# Reviewing a nanobody for a helical cytoplasmic protein

The target, a cytoplasmic protein or possibly one domain of it, posed a problem of mixed chemistry. Its helices placed aromatic rings and small alanines among charged and polar side chains, so a nanobody had to cover nonpolar surface while accommodating groups that prefer water. All structures and binding effects described here were computed, and none is an experimental finding.

Target sequence: MNYQGNEKMRDDVAEIANELYELWQKVERFEKEYGFNSTNLADRLAGRLVGTMGPKLAELNRFMADVDFQFQD

Starting nanobody: QVQLAESGGGLVQAGGSLRLSCAASGRGTEIKTMGWFRQAPGKERDFVAGIIWGSGSTYYADSVKGRFTITRDNYKNTLYLQMDSLKPEDTAVYYCKGHFLPIRAGMYIYVWGQGTLVTVSS

Co-folded model of the target and the binder:
Amino acid sequence: MNYQGNEKMRDDVAEIANELYELWQKVERFEKEYGFNSTNLADRLAGRLVGTMGPKLAELNRFMADVDFQFQD
Amino acid sequence: QVQLAESGGGLVQAGGSLRLSCAASGRGTEIKTMGWFRQAPGKERDFVAGIIWGSGSTYYADSVKGRFTITRDNYKNTLYLQMDSLKPEDTAVYYCKGHFLPIRAGMYIYVWGQGTLVTVSS
Repeated sequence: MNYQGNEKMRDDVAEIANELYELWQKVERFEKEYGFNSTNLADRLAGRLVGTMGPKLAELNRFMADVDFQFQD
Repeated sequence: QVQLAESGGGLVQAGGSLRLSCAASGRGTEIKTMGWFRQAPGKERDFVAGIIWGSGSTYYADSVKGRFTITRDNYKNTLYLQMDSLKPEDTAVYYCKGHFLPIRAGMYIYVWGQGTLVTVSS
């Protein structure tokens, strides 16, 4: 791990990765509340559909981590 | 939730030594890398030292190489920075930073500690 010369850029990458994780948590809560905990059929459908964003956000987060990894020695 | 807590900062005379600690806490997480950064008044936050948790490989900024030693304790999930031969220019708030893999979802997060002040007087 070597931050010299690239500290700001790598911090910016880390911030994007963290924001993707925070958004993933919001999607997870939405899916739980509407997709699993609601008795309303429309809520359950919306929650399950929105929940499919979860894996996509995880993939984007891992992409950002891979970008950061390219600058390790 | 992963949290980092630094300790060990304080006031020391030039030529003296301090040991900083950073305890990582959080259920269901894997530490990938950890490191120390510092910020002097009016300056940007600078890299000091880092460690790859699994291999134990270490890296140092040129300004501290030979004077500072980064180590880890796997059992306590704690990072250390031994600072020897301290100089007034080492005066800064020292931050611990970690790169973690929360086991849920296979995602990565980066966490900063709150910082600990080190003051080196001449």

Residues are numbered sequentially along each chain, without an antibody numbering scheme. The starting nanobody bound mainly through CDR3, which lay across the target's helices, while framework residues Phe37 and Phe47 met target Tyr3. Each variant made one edit to the nanobody and was compared with the best design so far.

## Ile52 to Arg

Changing Ile52 to Arg in CDR2 came out ahead in the prediction and was kept. Isoleucine had made no steady contact, whereas arginine just reached target Gln72 and Asp73. A long, positive side chain plausibly suited this acidic end of the target, although no salt bridge appeared.

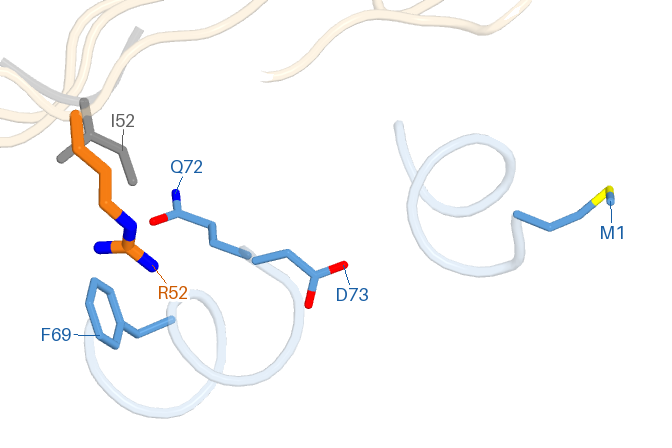
Ile52 to Arg near target Met1, Phe69, Gln72 and Asp73, with the old side chain gray, the new one orange and target residues blue. Dashes in these pictures mark polar contacts in a single prediction; the text counts only contacts that most of the models share.

## Arg52 to Tyr

Predicted affinity was lower with Arg52 to Tyr, so arginine stayed. Tyrosine grazed the same target residues, Gln72 and Asp73, but carried no charge, suggesting that reach alone was insufficient. Nanobody Phe47 also lost a backbone hydrogen bond to target Glu7.

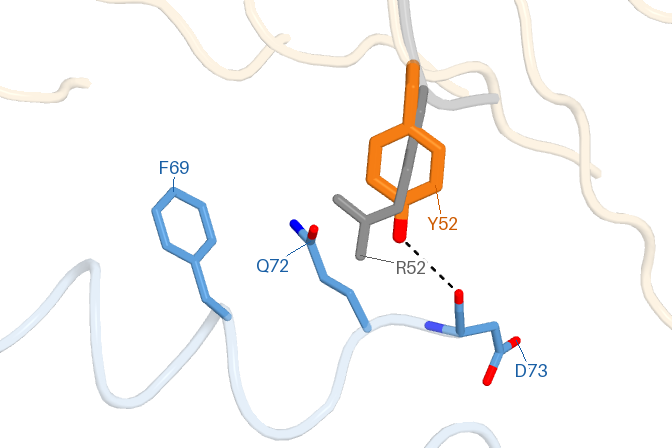
Arg52 to Tyr beside target Phe69, Gln72 and Asp73.

## Lys32 to Arg

Lys32 to Arg, in CDR1, was superior by the score and was carried forward. Lysine had no stable partner, but arginine lay against target Phe69, as nanobody His99 now did too. With the charge unchanged, the gain may have come from the flat guanidinium group, which sits well against aromatic rings.

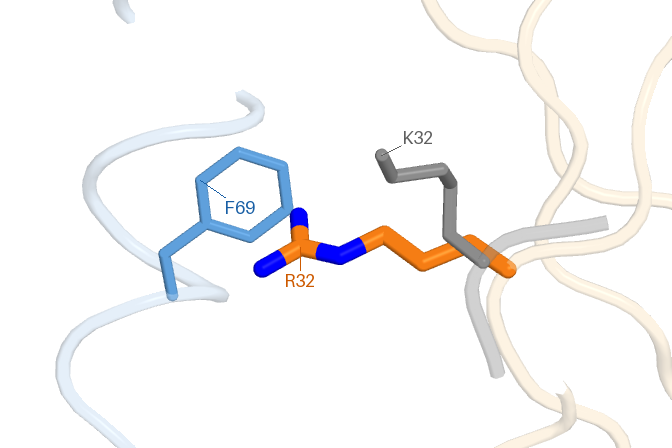
Lys32 to Arg beside target Phe69.

## Arg32 to Tyr

Arg32 to Tyr fell far behind in the prediction and was dropped. Tyrosine still touched target Phe69, so the local contact did not explain the result. Elsewhere, nanobody Phe47 lost its hold on target Glu7 and nanobody Glu44 drew near that like charge, hinting at a less favorable placement of the framework.

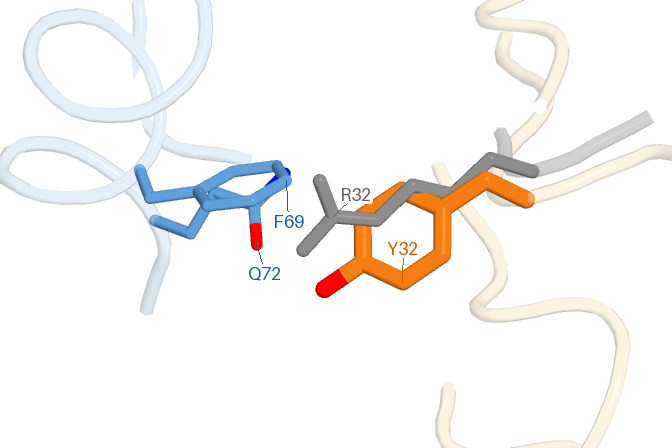
Arg32 to Tyr near target Phe69 and Gln72.

## Pro102 to Ile

In CDR3, Pro102 to Ile was predicted to be advantageous and joined the design. Both residues rested on target Tyr21, but isoleucine may have covered the ring better or freed the loop's backbone. Nanobody Arg52 gained a hydrogen bond to the backbone of target Phe71, and nanobody Tyr59 met target Gln72. Meanwhile, nanobody Arg32 left target Phe69, and Ala105 lost its backbone bond to target Arg62.

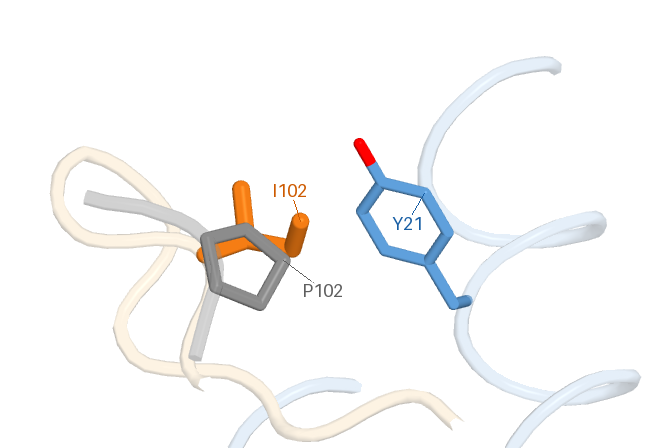
Pro102 to Ile against target Tyr21.

## Tyr108 to Ile

Tyr108 to Ile left predicted affinity about the same and was not adopted. Isoleucine kept the backbone hydrogen bond to target Asn61 and the contact with Ala65, giving up the one with Arg62. The aromatic ring therefore seemed dispensable at this CDR3 position.

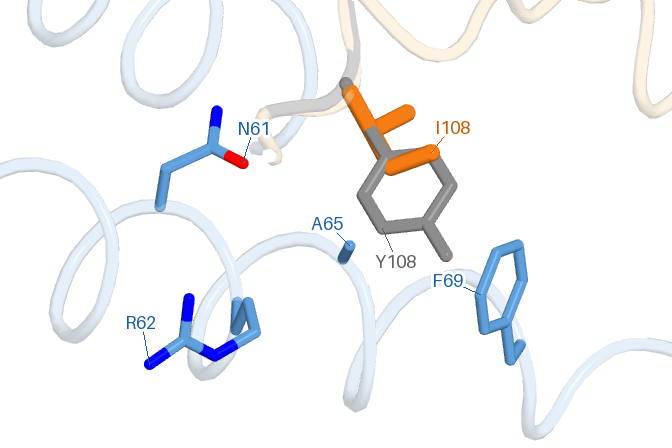
Tyr108 to Ile among target Asn61, Arg62, Ala65 and Phe69.

## Tyr110 to Asn

The Tyr110 to Asn variant was inferior by the score and was set aside. This CDR3 tyrosine had covered target Ala14, Ala17 and Asp68 and hydrogen-bonded to Asp68. Asparagine retained only the Ala14 contact and the backbone bond to target Asn18, probably being too short to span the site. Nanobody CDR2 also lost hydrogen bonds to the target's tail.

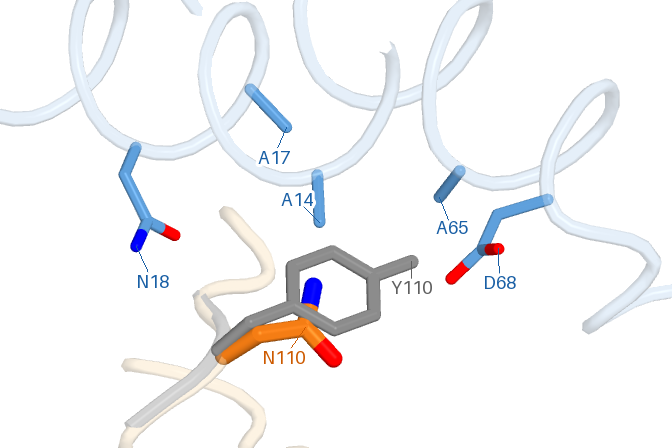
Tyr110 to Asn among target Ala14, Ala17, Asn18, Ala65 and Asp68.

## Arg104 to Lys

Arg104 to Lys came out roughly level in the prediction, and arginine was retained. In CDR3 it had leaned on target Trp24 and formed a salt bridge with Glu28, while lysine merely brushed Glu28. The remaining positive charge could have cushioned that loss.

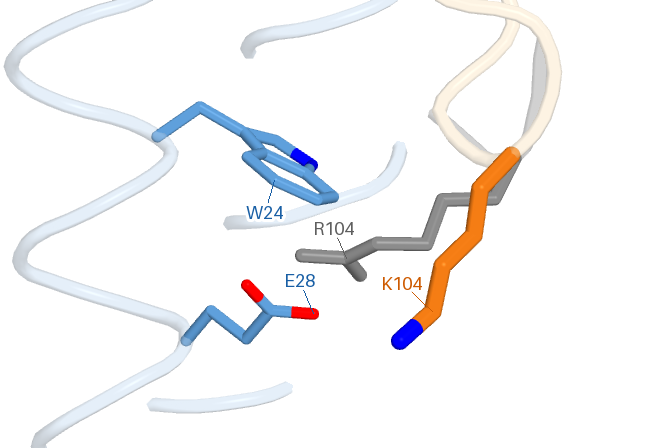
Arg104 to Lys near target Trp24 and Glu28.

## Arg104 to Asn

Arg104 to Asn was also predicted to be tolerated, with no gain to carry forward. Asparagine had neither charge nor any steady target contact, which argued against charge being needed here. The salt bridge probably contributed little, as is common when water competes for both partners.

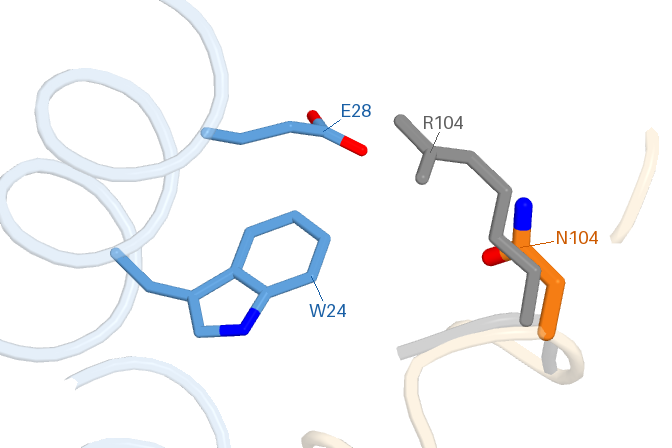
Arg104 to Asn near target Trp24 and Glu28.

## Ala105 to Tyr

The score hardly moved with Ala105 to Tyr, so alanine remained in CDR3. Tyrosine kept the contact with target Trp24 and restored a backbone hydrogen bond to Arg62. However, nanobody Arg104 lost touch with target Trp24 and Glu28, so the larger ring appeared to trade contacts with its neighbor.

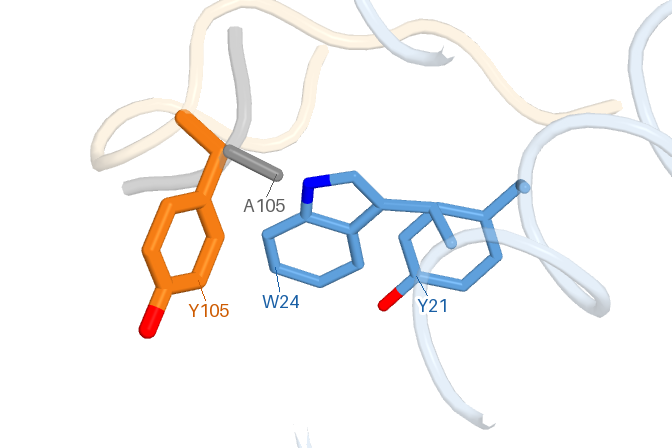
Ala105 to Tyr beside target Tyr21 and Trp24.

## Ile109 to Glu

Ile109 to Glu was predicted to be severely damaging and was discarded. Both side chains lay against target Tyr21, but the edit put a carboxylate where CDR3 had offered a nonpolar surface. Stripping water from that charge was a likely cost. Nanobody Arg52 and Tyr59 also lost their hydrogen bonds to the backbone of target Phe71 and Gln72.

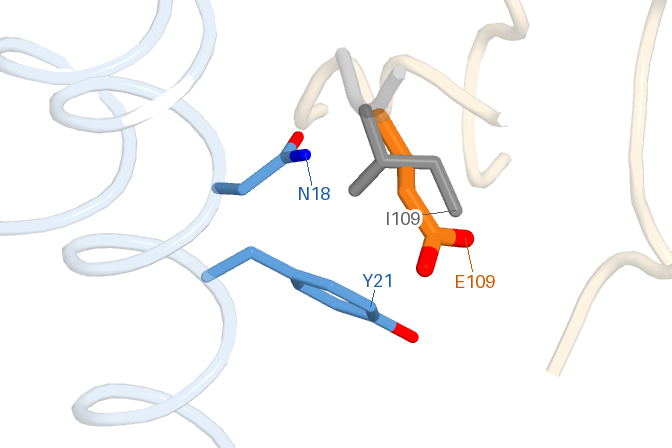
Ile109 to Glu near target Asn18 and Tyr21.

## Gly106 to Glu

With Gly106 to Glu, predicted affinity was essentially unchanged, and glycine stayed. This CDR3 position bonded to target Arg62 through the backbone in both designs. Glutamate formed no salt bridge with that arginine, so proximity to an opposite charge brought no evident benefit.

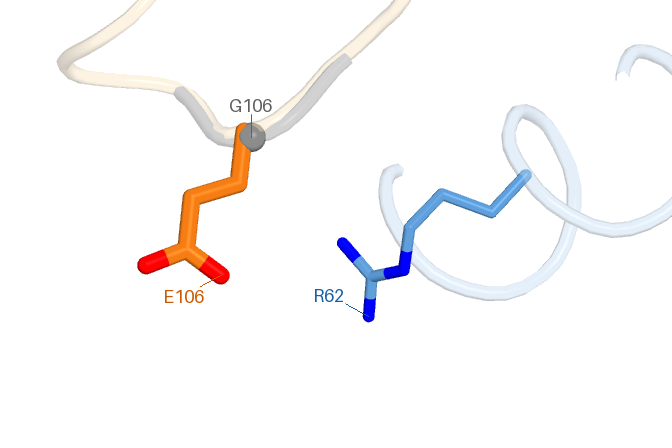
Gly106 to Glu beside target Arg62.

## Tyr110 to Gly

Tyr110 to Gly came out behind in the prediction and was not kept. The backbone hydrogen bond to target Asn18 survived, but the contacts with Ala14, Ala17 and Asp68 vanished, and nanobody Arg52 let go of the target's tail. Together with the asparagine result, this suggested that the tyrosine side chain itself mattered.

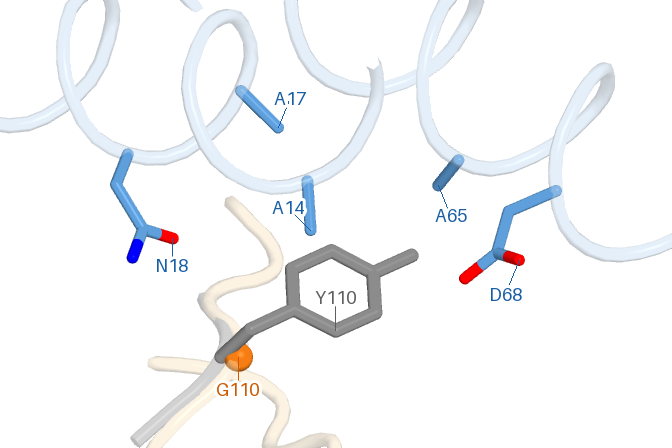
Tyr110 to Gly among target Ala14, Ala17, Asn18, Ala65 and Asp68.

## Tyr110 to Pro

Predicted affinity was much lower for Tyr110 to Pro, leaving tyrosine in place. Proline touched target Ala14 and kept a backbone bond to Asn18, but missed Ala17 and Asp68. A new hydrogen bond from nanobody His99 to Asp68 did not compensate. The contacts resembled those of asparagine, so the larger penalty may have reflected proline's constraint on the backbone.

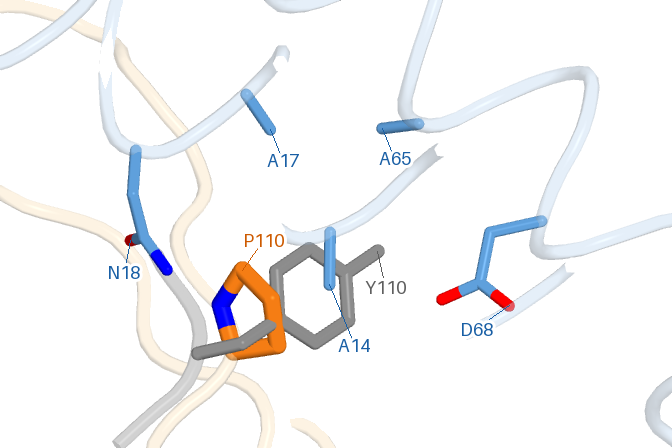
Tyr110 to Pro among target Ala14, Ala17, Asn18, Ala65 and Asp68.

## His99 to Ile

His99 to Ile, in CDR3, raised predicted affinity and became part of the best design so far. Histidine had only skimmed target Asp68, whereas isoleucine settled against Phe69, and nanobody Arg32 returned to that ring. Covering the phenylalanine apparently outweighed the loss of the salt bridge between nanobody Lys97 and target Asp11.

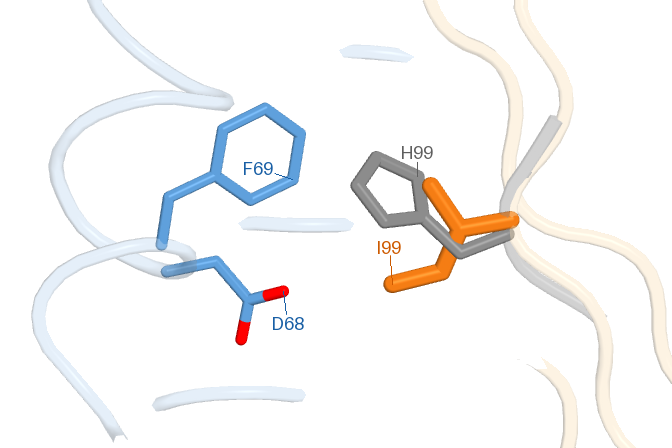
His99 to Ile beside target Asp68 and Phe69.

## Arg104 to Tyr

Arg104 to Tyr was neither superior nor inferior by the score and was not taken up. Tyrosine maintained the contact with target Trp24 without the salt bridge to Glu28. As with lysine and asparagine, the position seemed largely indifferent to its side chain.

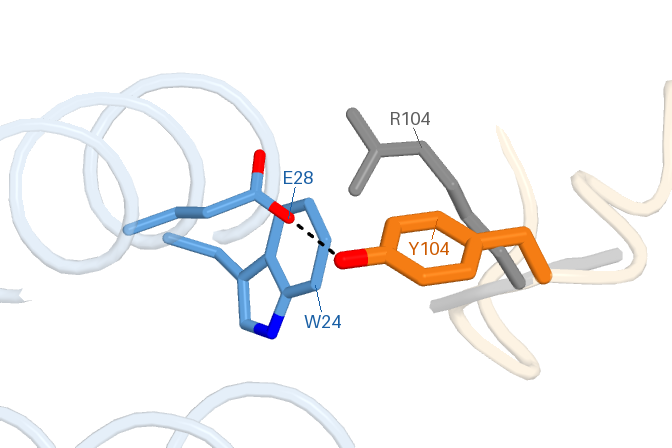
Arg104 to Tyr near target Trp24 and Glu28.

## Met107 to Tyr

The Met107 to Tyr variant came out far behind in the prediction, and methionine was retained. It had sat among target Tyr21, Trp24, Ala58 and Asn61, at the heart of the CDR3 interface. Tyrosine kept those contacts, reached Leu57 and hydrogen-bonded to the backbone of Gly54 and Ala58. These additions did not explain the loss, but a rigid ring may have crowded a pocket that flexible methionine fitted.

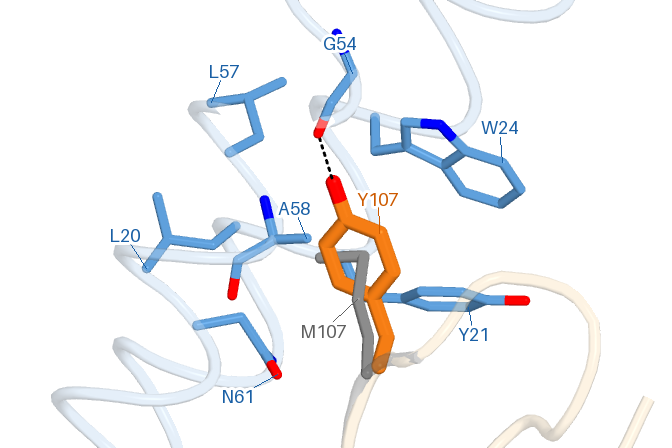
Met107 to Tyr among target Leu20, Tyr21, Trp24, Gly54, Leu57, Ala58 and Asn61.

## Ala105 to Phe

Ala105 to Phe was predicted to be neutral and was left out. Like tyrosine, phenylalanine met target Trp24 and allowed a backbone bond to Arg62, while nanobody Arg104 lost its salt bridge to Glu28. There seemed to be room for a ring but little reward for it.

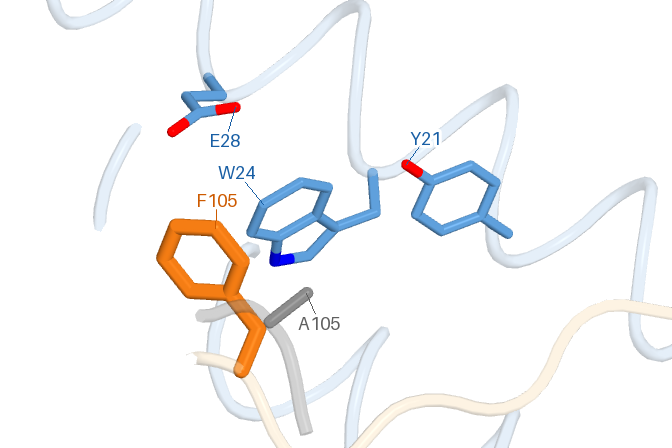
Ala105 to Phe near target Tyr21, Trp24 and Glu28.

## Ile99 to Tyr

Ile99 to Tyr was inferior by the score, so isoleucine stayed. Tyrosine lay against target Ala65 instead of Phe69, and nanobody Arg32 lost Phe69 as well. The salt bridge from nanobody Lys97 to target Asp11 returned without rescuing the variant, again suggesting that covering Phe69 counted for more.

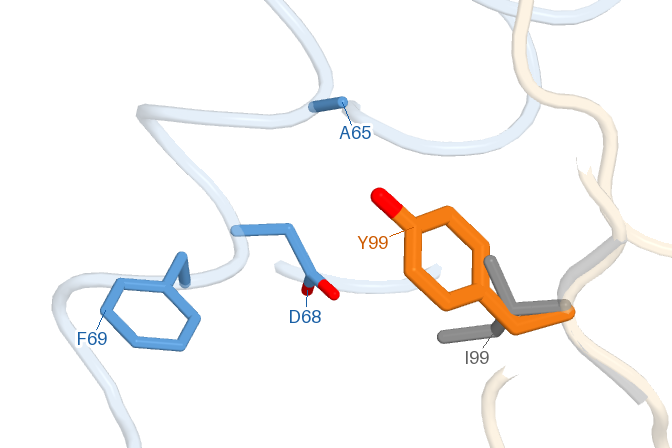
Ile99 to Tyr among target Ala65, Asp68 and Phe69.

## What this target wants from a binder

The best design overall combined Ile52 to Arg, Lys32 to Arg, Pro102 to Ile and His99 to Ile. It was far superior to the start by the score, and its interface was predicted with confidence.

Final nanobody: QVQLAESGGGLVQAGGSLRLSCAASGRGTEIRTMGWFRQAPGKERDFVAGIRWGSGSTYYADSVKGRFTITRDNYKNTLYLQMDSLKPEDTAVYYCKGIFLIIRAGMYIYVWGQGTLVTVSS

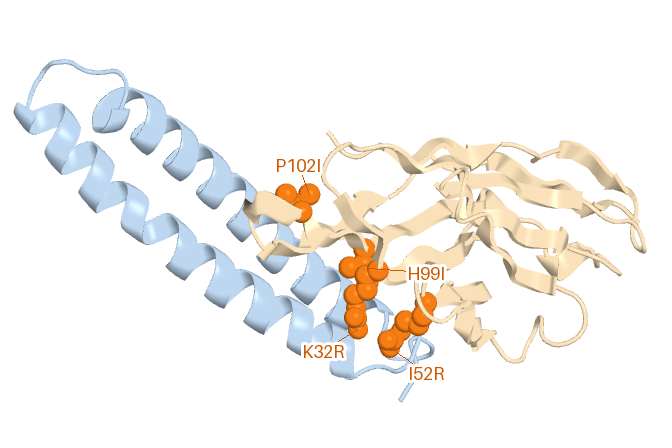
The whole final complex, with the target pale blue, the nanobody pale orange and side chains that differ from the start shown as orange spheres.

The predictions favored a CDR3 that covered the target's aromatic rings with aliphatic side chains: Ile102 and Ile109 on Tyr21, flexible Met107 by Tyr21 and Trp24, and Ile99 on Phe69. Nanobody Tyr110 was preferred for spanning target Ala14 and Ala17 and bonding to Asp68. Outside CDR3, arginine was favored at position 32, against target Phe69, and at position 52, where it came to bond with the backbone of Phe71 and Gln72.

Nanobody positions 104, 105, 106 and 108 accepted the replacements tried without gain, with 106 and 108 keeping their backbone bonds to target Arg62 and Asn61. The predictions argued against a negative charge at 109, a small residue or proline at 110, and tyrosine at 32, 52, 99 or 107. Overall, they appeared to reward a well-fitted side chain more than added bulk or a salt bridge.